Engineer: The target is a Dabb family protein from Aliagarivorans, possibly just one domain of it: MTPQAPPRIRHVLFIRFKPEVEFDQIVAVMLEFLELRRRIAGIEAVEWGSNNSPEGLDKGYTHVVEVTFIDEQARDAYLPHPEHECFKTLFVPLLDDIIVMDFNLPS

The starting binder is a nanobody, numbered sequentially along its chain: QVQLQESGGGLVQPGGSLRLSCAASGSISSAIFLGWYRQAPGKQRELVAAILILVQPEYADSVKGRFTISRDNAKNTVYLQMNSLKPEDTAVYYCTARRSSSSDNYWGQGTQVTVSS

Structure prediction before any mutation:
Amino acid sequence: MTPQAPPRIRHVLFIRFKPEVEFDQIVAVMLEFLELRRRIAGIEAVEWGSNNSPEGLDKGYTHVVEVTFIDEQARDAYLPHPEHECFKTLFVPLLDDIIVMDFNLPS
Amino acid sequence: QVQLQESGGGLVQPGGSLRLSCAASGSISSAIFLGWYRQAPGKQRELVAAILILVQPEYADSVKGRFTISRDNAKNTVYLQMNSLKPEDTAVYYCTARRSSSSDNYWGQGTQVTVSS
């Protein structure tokens, strides 16, 4: 039996920034978020956008980030990684609230 | 070093359109950040439109739906299409680029946009 490749992991952040956080601060921190792809192994993609949902169901969350890891091991290594910890010192102070969800992507 | 030069500013009536261009002396195809800032008299410089690598363009709320940032990598040029211009859009507009996380931003000299009757 040929081993199945481990599933990729999607790590999704729904973000509400503090009201005093300006547009250029958001862009600056998101640029640093994207740069984690270069600094930490096992990140396949980092994608983000401003919420544009028209349904009125967003509960005040304004931005979404999706991180795709090559597998669960990569996600687990990312969470305590020194570069991720360094990034959090820039990111976390800007947050009013955040929701994080992870799931396996289909093979 | 990358040098940036803006053009296309001018005087325009409210409701009018302008297209700003930003010519780069070097390749912008791998830039991690391309942006347009503006500075009105007596105000701080503010970011109005940005392209980050691998992301859809983002806009300040004050210009969403009216301004469009784009790039032409073959011409090493960044554009800002400005539609439905308002007097509040009057400012000097600056193009900026950042090639890597380890570099500072490059800035153009600015181009004046004046929206007046």

How does it sit?

Analyst: Every structure and binding effect here is a computed prediction, not a measurement. The binder covers a helical surface and a neighboring strand. In CDR1, I32 meets target L31, and F33 meets target V27 and L31. In CDR2, L52 nestles among target V27, M30, L31, L34 and W48, while V55 and E58 also lean on W48. Framework L47 and A60 rest against target F23, and S101 in CDR3 hydrogen-bonds to target E35 and R38.

Engineer: Binder Y59 grazes target F23, and R98 grazes target L31 and E32. Does Y59->D with R98->G undermine what the baseline does well?

Analyst: Yes, predicted binding falls, and no reliable pose emerges. Such light contacts do little to explain the loss.

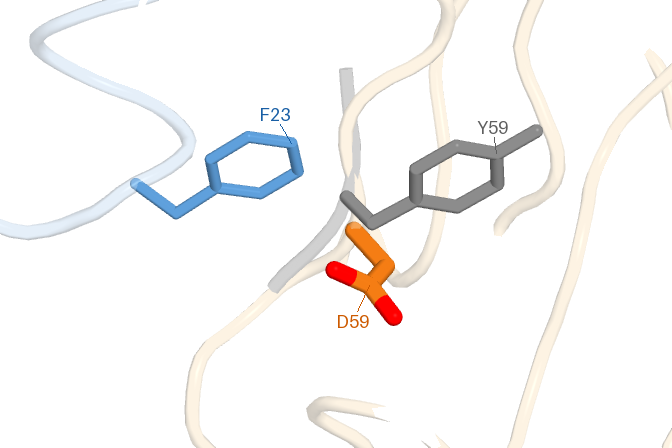
Binder Y59->D beside target F23, with the old side chain gray, the new one orange and target residues blue. These views use one predicted model apiece and draw its polar contacts as dashes; the text goes by what most predictions agree on, which may be fewer bonds.

Engineer: Binder I32 rests on target L31, L54 brushes target R37, and E58 lies against target F23 and W48 while hydrogen-bonding to S50. Is I32->V, L54->N and E58->T an improvement?

Analyst: No, a large predicted regression, with uncertain placement. Threonine may be too short to reach target S50, though any of the three could be responsible.

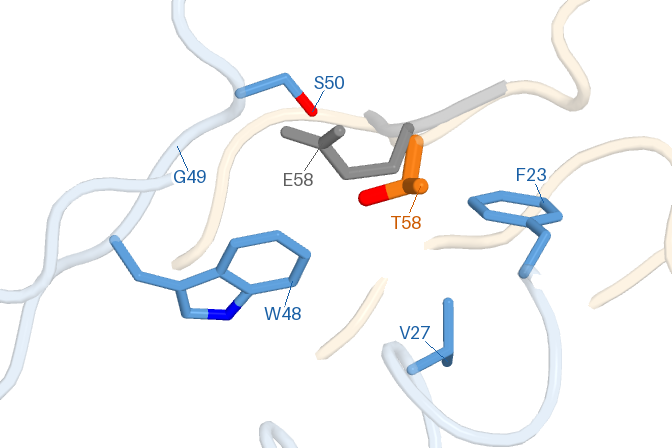
Binder E58->T, laid onto the earlier pose, near target F23, W48 and S50.

Engineer: Binder V55 contacts target W48, while Y59 and R98 have only their glancing contacts. With V55->Y, Y59->I and R98->K, is binding expected to hold, rise or fall?

Analyst: It is expected to fall sharply, and the pose is unresolved. Tyrosine might crowd target W48, but its effect cannot be separated from the others.

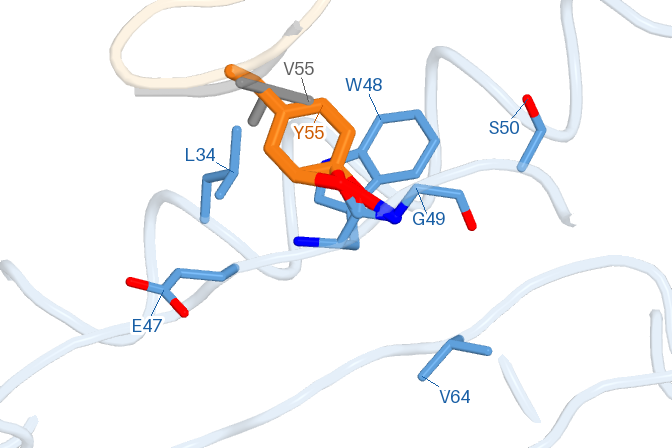
Binder V55->Y near target L34, W48 and G49.

Engineer: Say we put I32->M and V55->E into the binder, changing contacts with target L31 and W48 respectively. Gain, loss or no real change?

Analyst: A predicted loss, without a dependable pose. A more flexible chain at 32 or a charge beside the target's tryptophan could each be unfavorable.

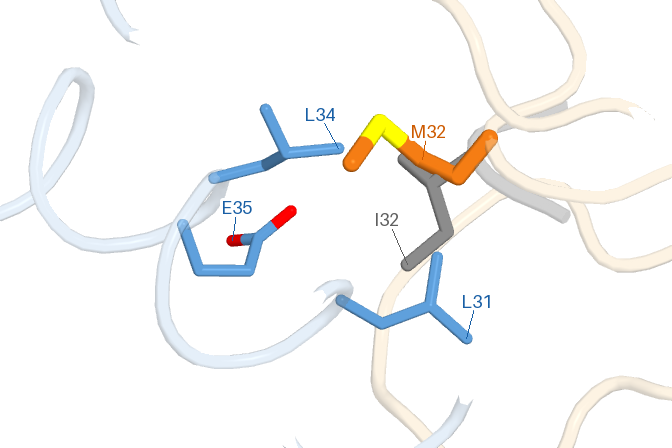
Binder I32->M near target L31, L34 and E35.

Engineer: Binder S101 hydrogen-bonds to target E35 and R38. Does S101->G improve binding?

Analyst: Yes, the prediction improves, and this becomes the baseline. G101 bonds to target E35 through its backbone. Binder S100 gains a hydrogen bond to E35 too, and R98 forms a salt bridge with target E32. Glycine's flexibility probably lets CDR3 settle against these acidic residues.

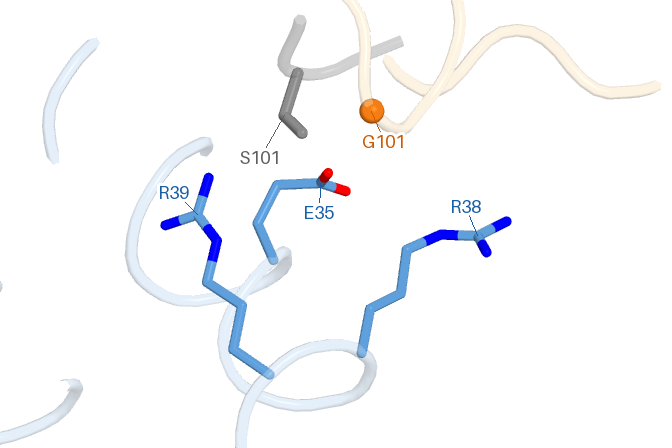
Binder S101->G near target E35, R38 and R39.

Engineer: V55->N alters the binder's contact with target W48. Would you keep it or drop it?

Analyst: Keep it in the baseline, since predicted binding improves. N55 still lies against target W48 and adds a hydrogen bond to its backbone, although binder L52 loses target V27. A small, neutral amide seems suited to a strand with an available backbone group.

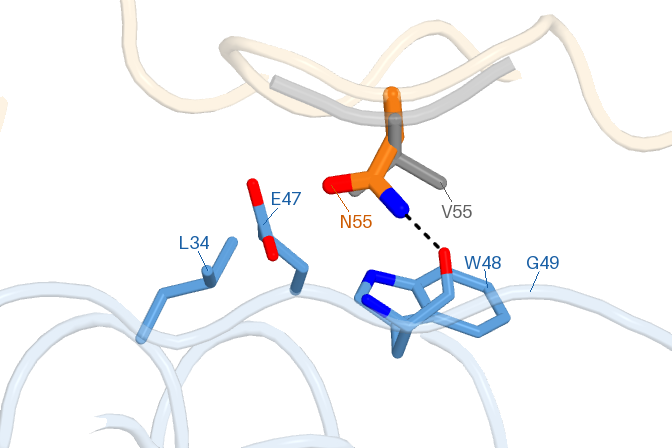
Binder V55->N near target E47, W48 and G49.

Engineer: Binder L52 now contacts target M30, L31, L34 and W48, and S100 bonds to target E35. Does L52->A with S100->T undermine the baseline?

Analyst: Yes, severely in the prediction. A52 reaches only target W48, and T100 merely skims E35. Binder I32 also loses target L34, and A50 loses V27. Alanine probably leaves the hydrophobic center underfilled, though the missing hydrogen bond may contribute.

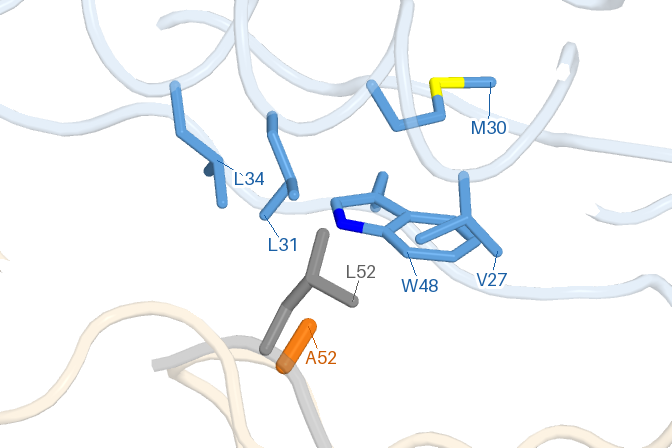
Binder L52->A among target V27, M30, L31, L34 and W48.

Engineer: Binder A50 sits against target V27, L52 fills that center, and Y59 grazes target F23. Do A50->Y, L52->I and Y59->L together represent an improvement?

Analyst: No, predicted binding is far worse, and the pose is uncertain. A ring may not fit where alanine sits, but nothing isolates that substitution.

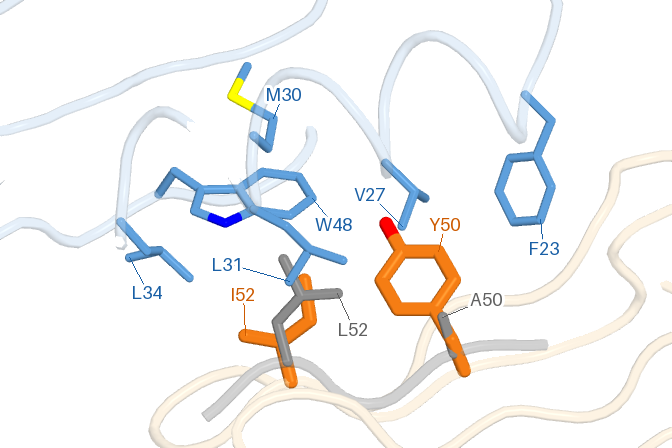
Binder L52->I and A50->Y near target F23, V27, L31 and W48.

Engineer: Is S100->Y likely to keep, gain or lose binding, given that serine's hydrogen bond to target E35?

Analyst: A large loss is predicted. Y100 only brushes target L34, E35 and R37. The bond is gone, and the ring apparently finds little packing to replace it.

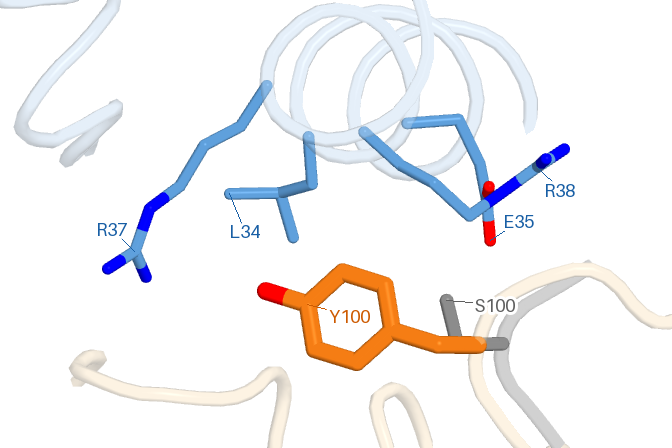
Binder S100->Y near target L34, E35, R37 and R38.

Engineer: Suppose we make Y59->R alone, where the binder grazes target F23. Gain, loss or no change?

Analyst: A computed loss. R59 grazes target F23 just as lightly, and binder N55 even gains a hydrogen bond to target W48, so the contacts do not explain it. The tyrosine may support the binder's own structure.

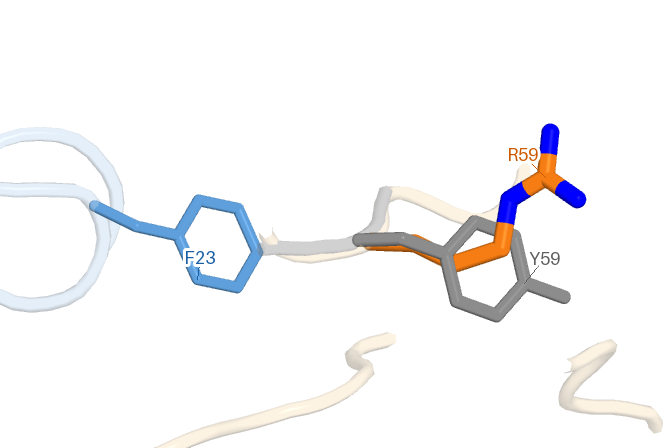
Binder Y59->R beside target F23.

Engineer: Binder L52 holds the hydrophobic center, Y59 skims target F23, and G101 bonds to target E35. Does combining L52->R, Y59->I and G101->D improve binding?

Analyst: No, predicted binding is much worse, with no trustworthy pose. Plausible causes include burying arginine among nonpolar residues and placing aspartate beside the target's acidic E35.

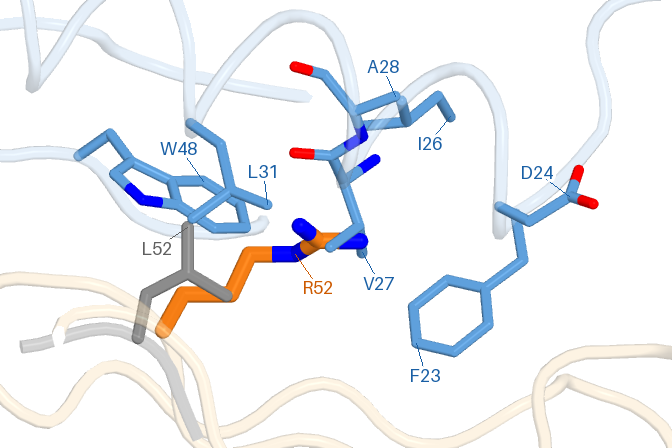
Binder L52->R, laid onto the earlier pose, near target F23, V27, L31 and W48.

Engineer: Binder I32 now contacts target L31, L34 and E35, while I53 hardly reaches L34. Keep or drop I32->L with I53->E?

Analyst: Keep both as the new baseline, because predicted binding improves. L32 retains the same partners, and E53 forms a salt bridge with target R37. Binder L52 regains target V27, while E58 loses its bond to the backbone of target S50. The new charge pair is a likely reason, though leucine may help too.

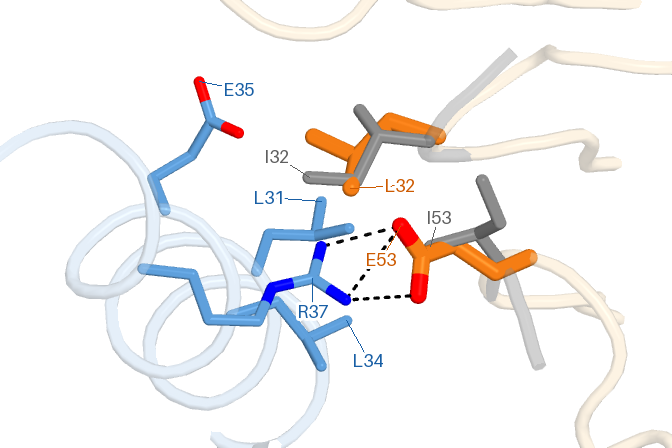
Binder I32->L and I53->E near target L31, L34, E35 and R37.

Engineer: Binder A50 meets target V27, L52 fills the center, and E58 contacts target F23, W48 and S50. Do A50->E, L52->D and E58->L undermine the baseline?

Analyst: Yes, heavily in the prediction, and no convincing pose remains. Two acids would face a nonpolar surface, and leucine cannot hydrogen-bond to target S50. Any of these could hurt.

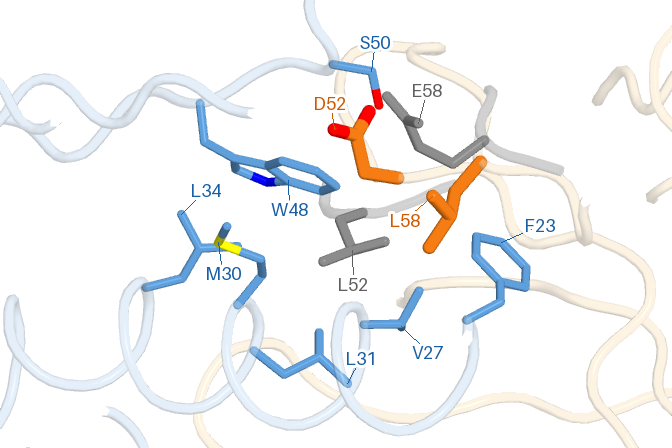
Binder L52->D and E58->L, laid onto the earlier pose, near target F23, L31, W48 and S50.

Engineer: Binder S100 still bonds to target E35. Is S100->Y an improvement on this baseline?

Analyst: No, a predicted regression. Y100 only skims target E35 and R37. Binder E53 gains packing against target L34, but A50 and L52 lose target V27, and L52 also loses M30. The ring may shift the binder away from the helix.

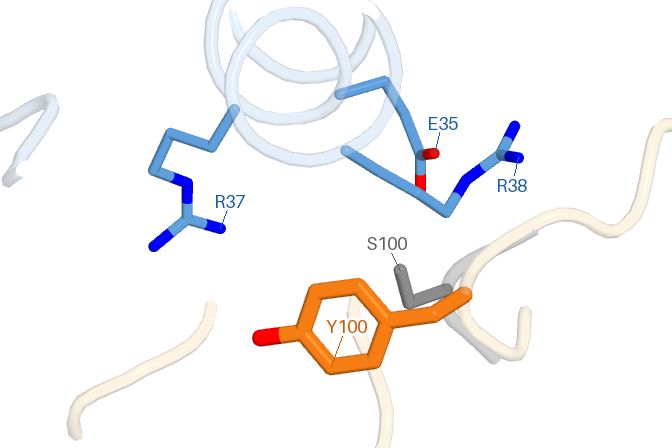
Binder S100->Y near target E35, R37 and R38.

Engineer: Binder S30 in CDR1 has no consistent target contact. Should S30->G keep, gain or lose binding?

Analyst: Predicted binding stays about the same. G30 makes no lasting contact either, which probably explains it. The baseline retains serine.

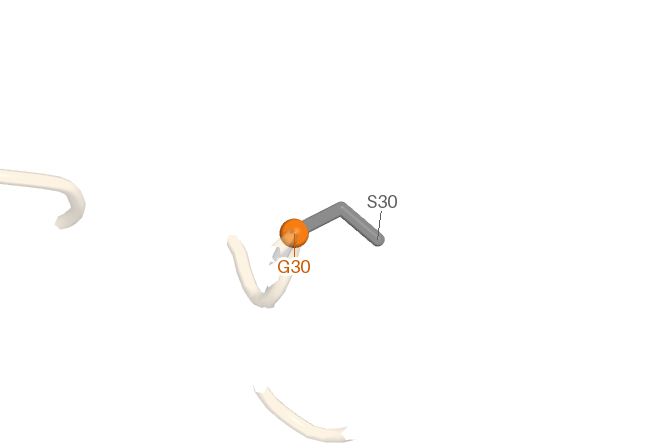
Binder S30->G, with no target residue close enough to draw.

Engineer: Say we introduce F33->E, where the binder's ring covers target V27 and L31. Gain, loss or no real change?

Analyst: A large predicted loss. E33 keeps only target L31. Binder A50 and L52 also lose target V27, and L52 loses M30. Binder Q56 gains a bond to the backbone of target W48, but that seems poor compensation for putting a charge on a hydrophobic patch.

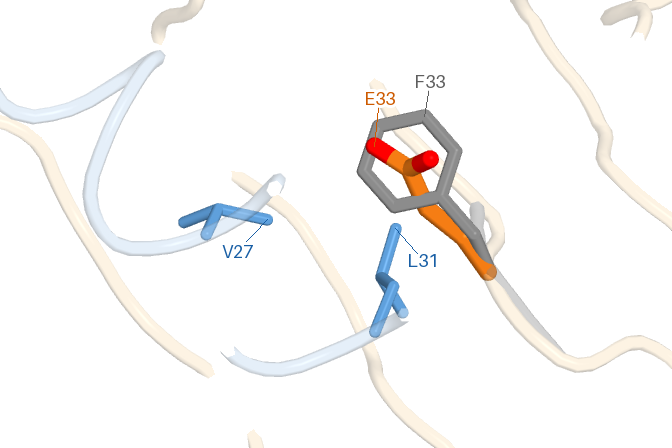
Binder F33->E beside target V27 and L31.

Engineer: Binder L52 contacts target V27, M30, L31, L34 and W48, Q56 has no regular partner, and S100 bonds to target E35. Does L52->I, Q56->H and S100->Y improve binding?

Analyst: Yes, the prediction improves, and all three join the baseline. I52 contacts just target L31 and W48, H56 packs against W48, and Y100 skims E35 and R37. Binder E53 gains target L34, while A50 loses V27 and N55 loses its bond to the W48 backbone. Histidine's ring against the tryptophan may help, but no design isolates it. Since S100->Y alone lowers predicted binding, its effect is either outweighed or altered here.

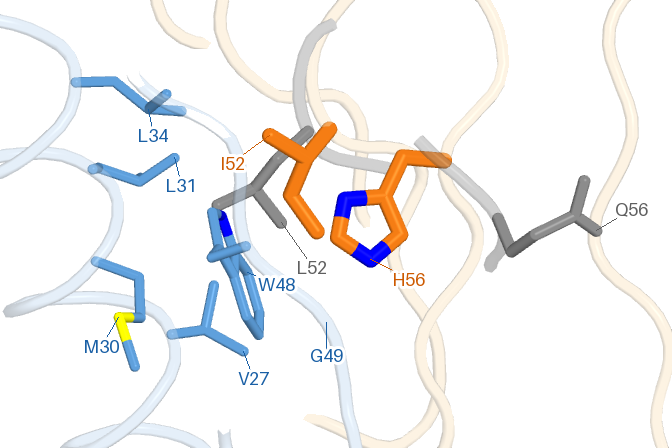
Binder L52->I and Q56->H near target V27, L31, W48 and G49.

Engineer: Which design is best overall?

Analyst: That last one, with a confidently modelled interface and far better predicted binding than the start. It carries I32->L, L52->I, I53->E, V55->N, Q56->H, S100->Y and S101->G: QVQLQESGGGLVQPGGSLRLSCAASGSISSALFLGWYRQAPGKQRELVAAIIELNHPEYADSVKGRFTISRDNAKNTVYLQMNSLKPEDTAVYYCTARRYGSSDNYWGQGTQVTVSS

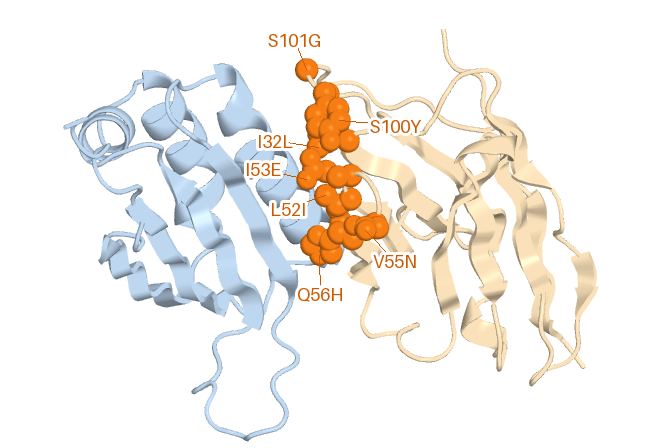
The final complex, target pale blue and binder pale orange, with side chains that differ from the start as orange spheres.

Engineer: What does this target want from a binder?

Analyst: The predictions favor a hydrophobic center with matched polar edges. Binder L32, F33 and leucine or isoleucine at 52 cover the target surface around V27, L31, L34 and W48, with L47 and A60 against target F23. Target W48 accommodates binder H56 and E58, the latter also bonding to target S50. Asparagine at 55 helps when introduced, though its backbone bond does not persist. At the rim, binder E53 pairs with target R37, R98 pairs with target E32, and a flexible G101 offers its backbone to target E35.

They disfavor an acid at binder 33 and tyrosine at 100 on its own. Designs with alanine or a charge at 52, or without E58, also fare poorly, though always alongside other substitutions. Every design replacing Y59 is predicted to bind worse, so a light contact does not mean a residue is free to change.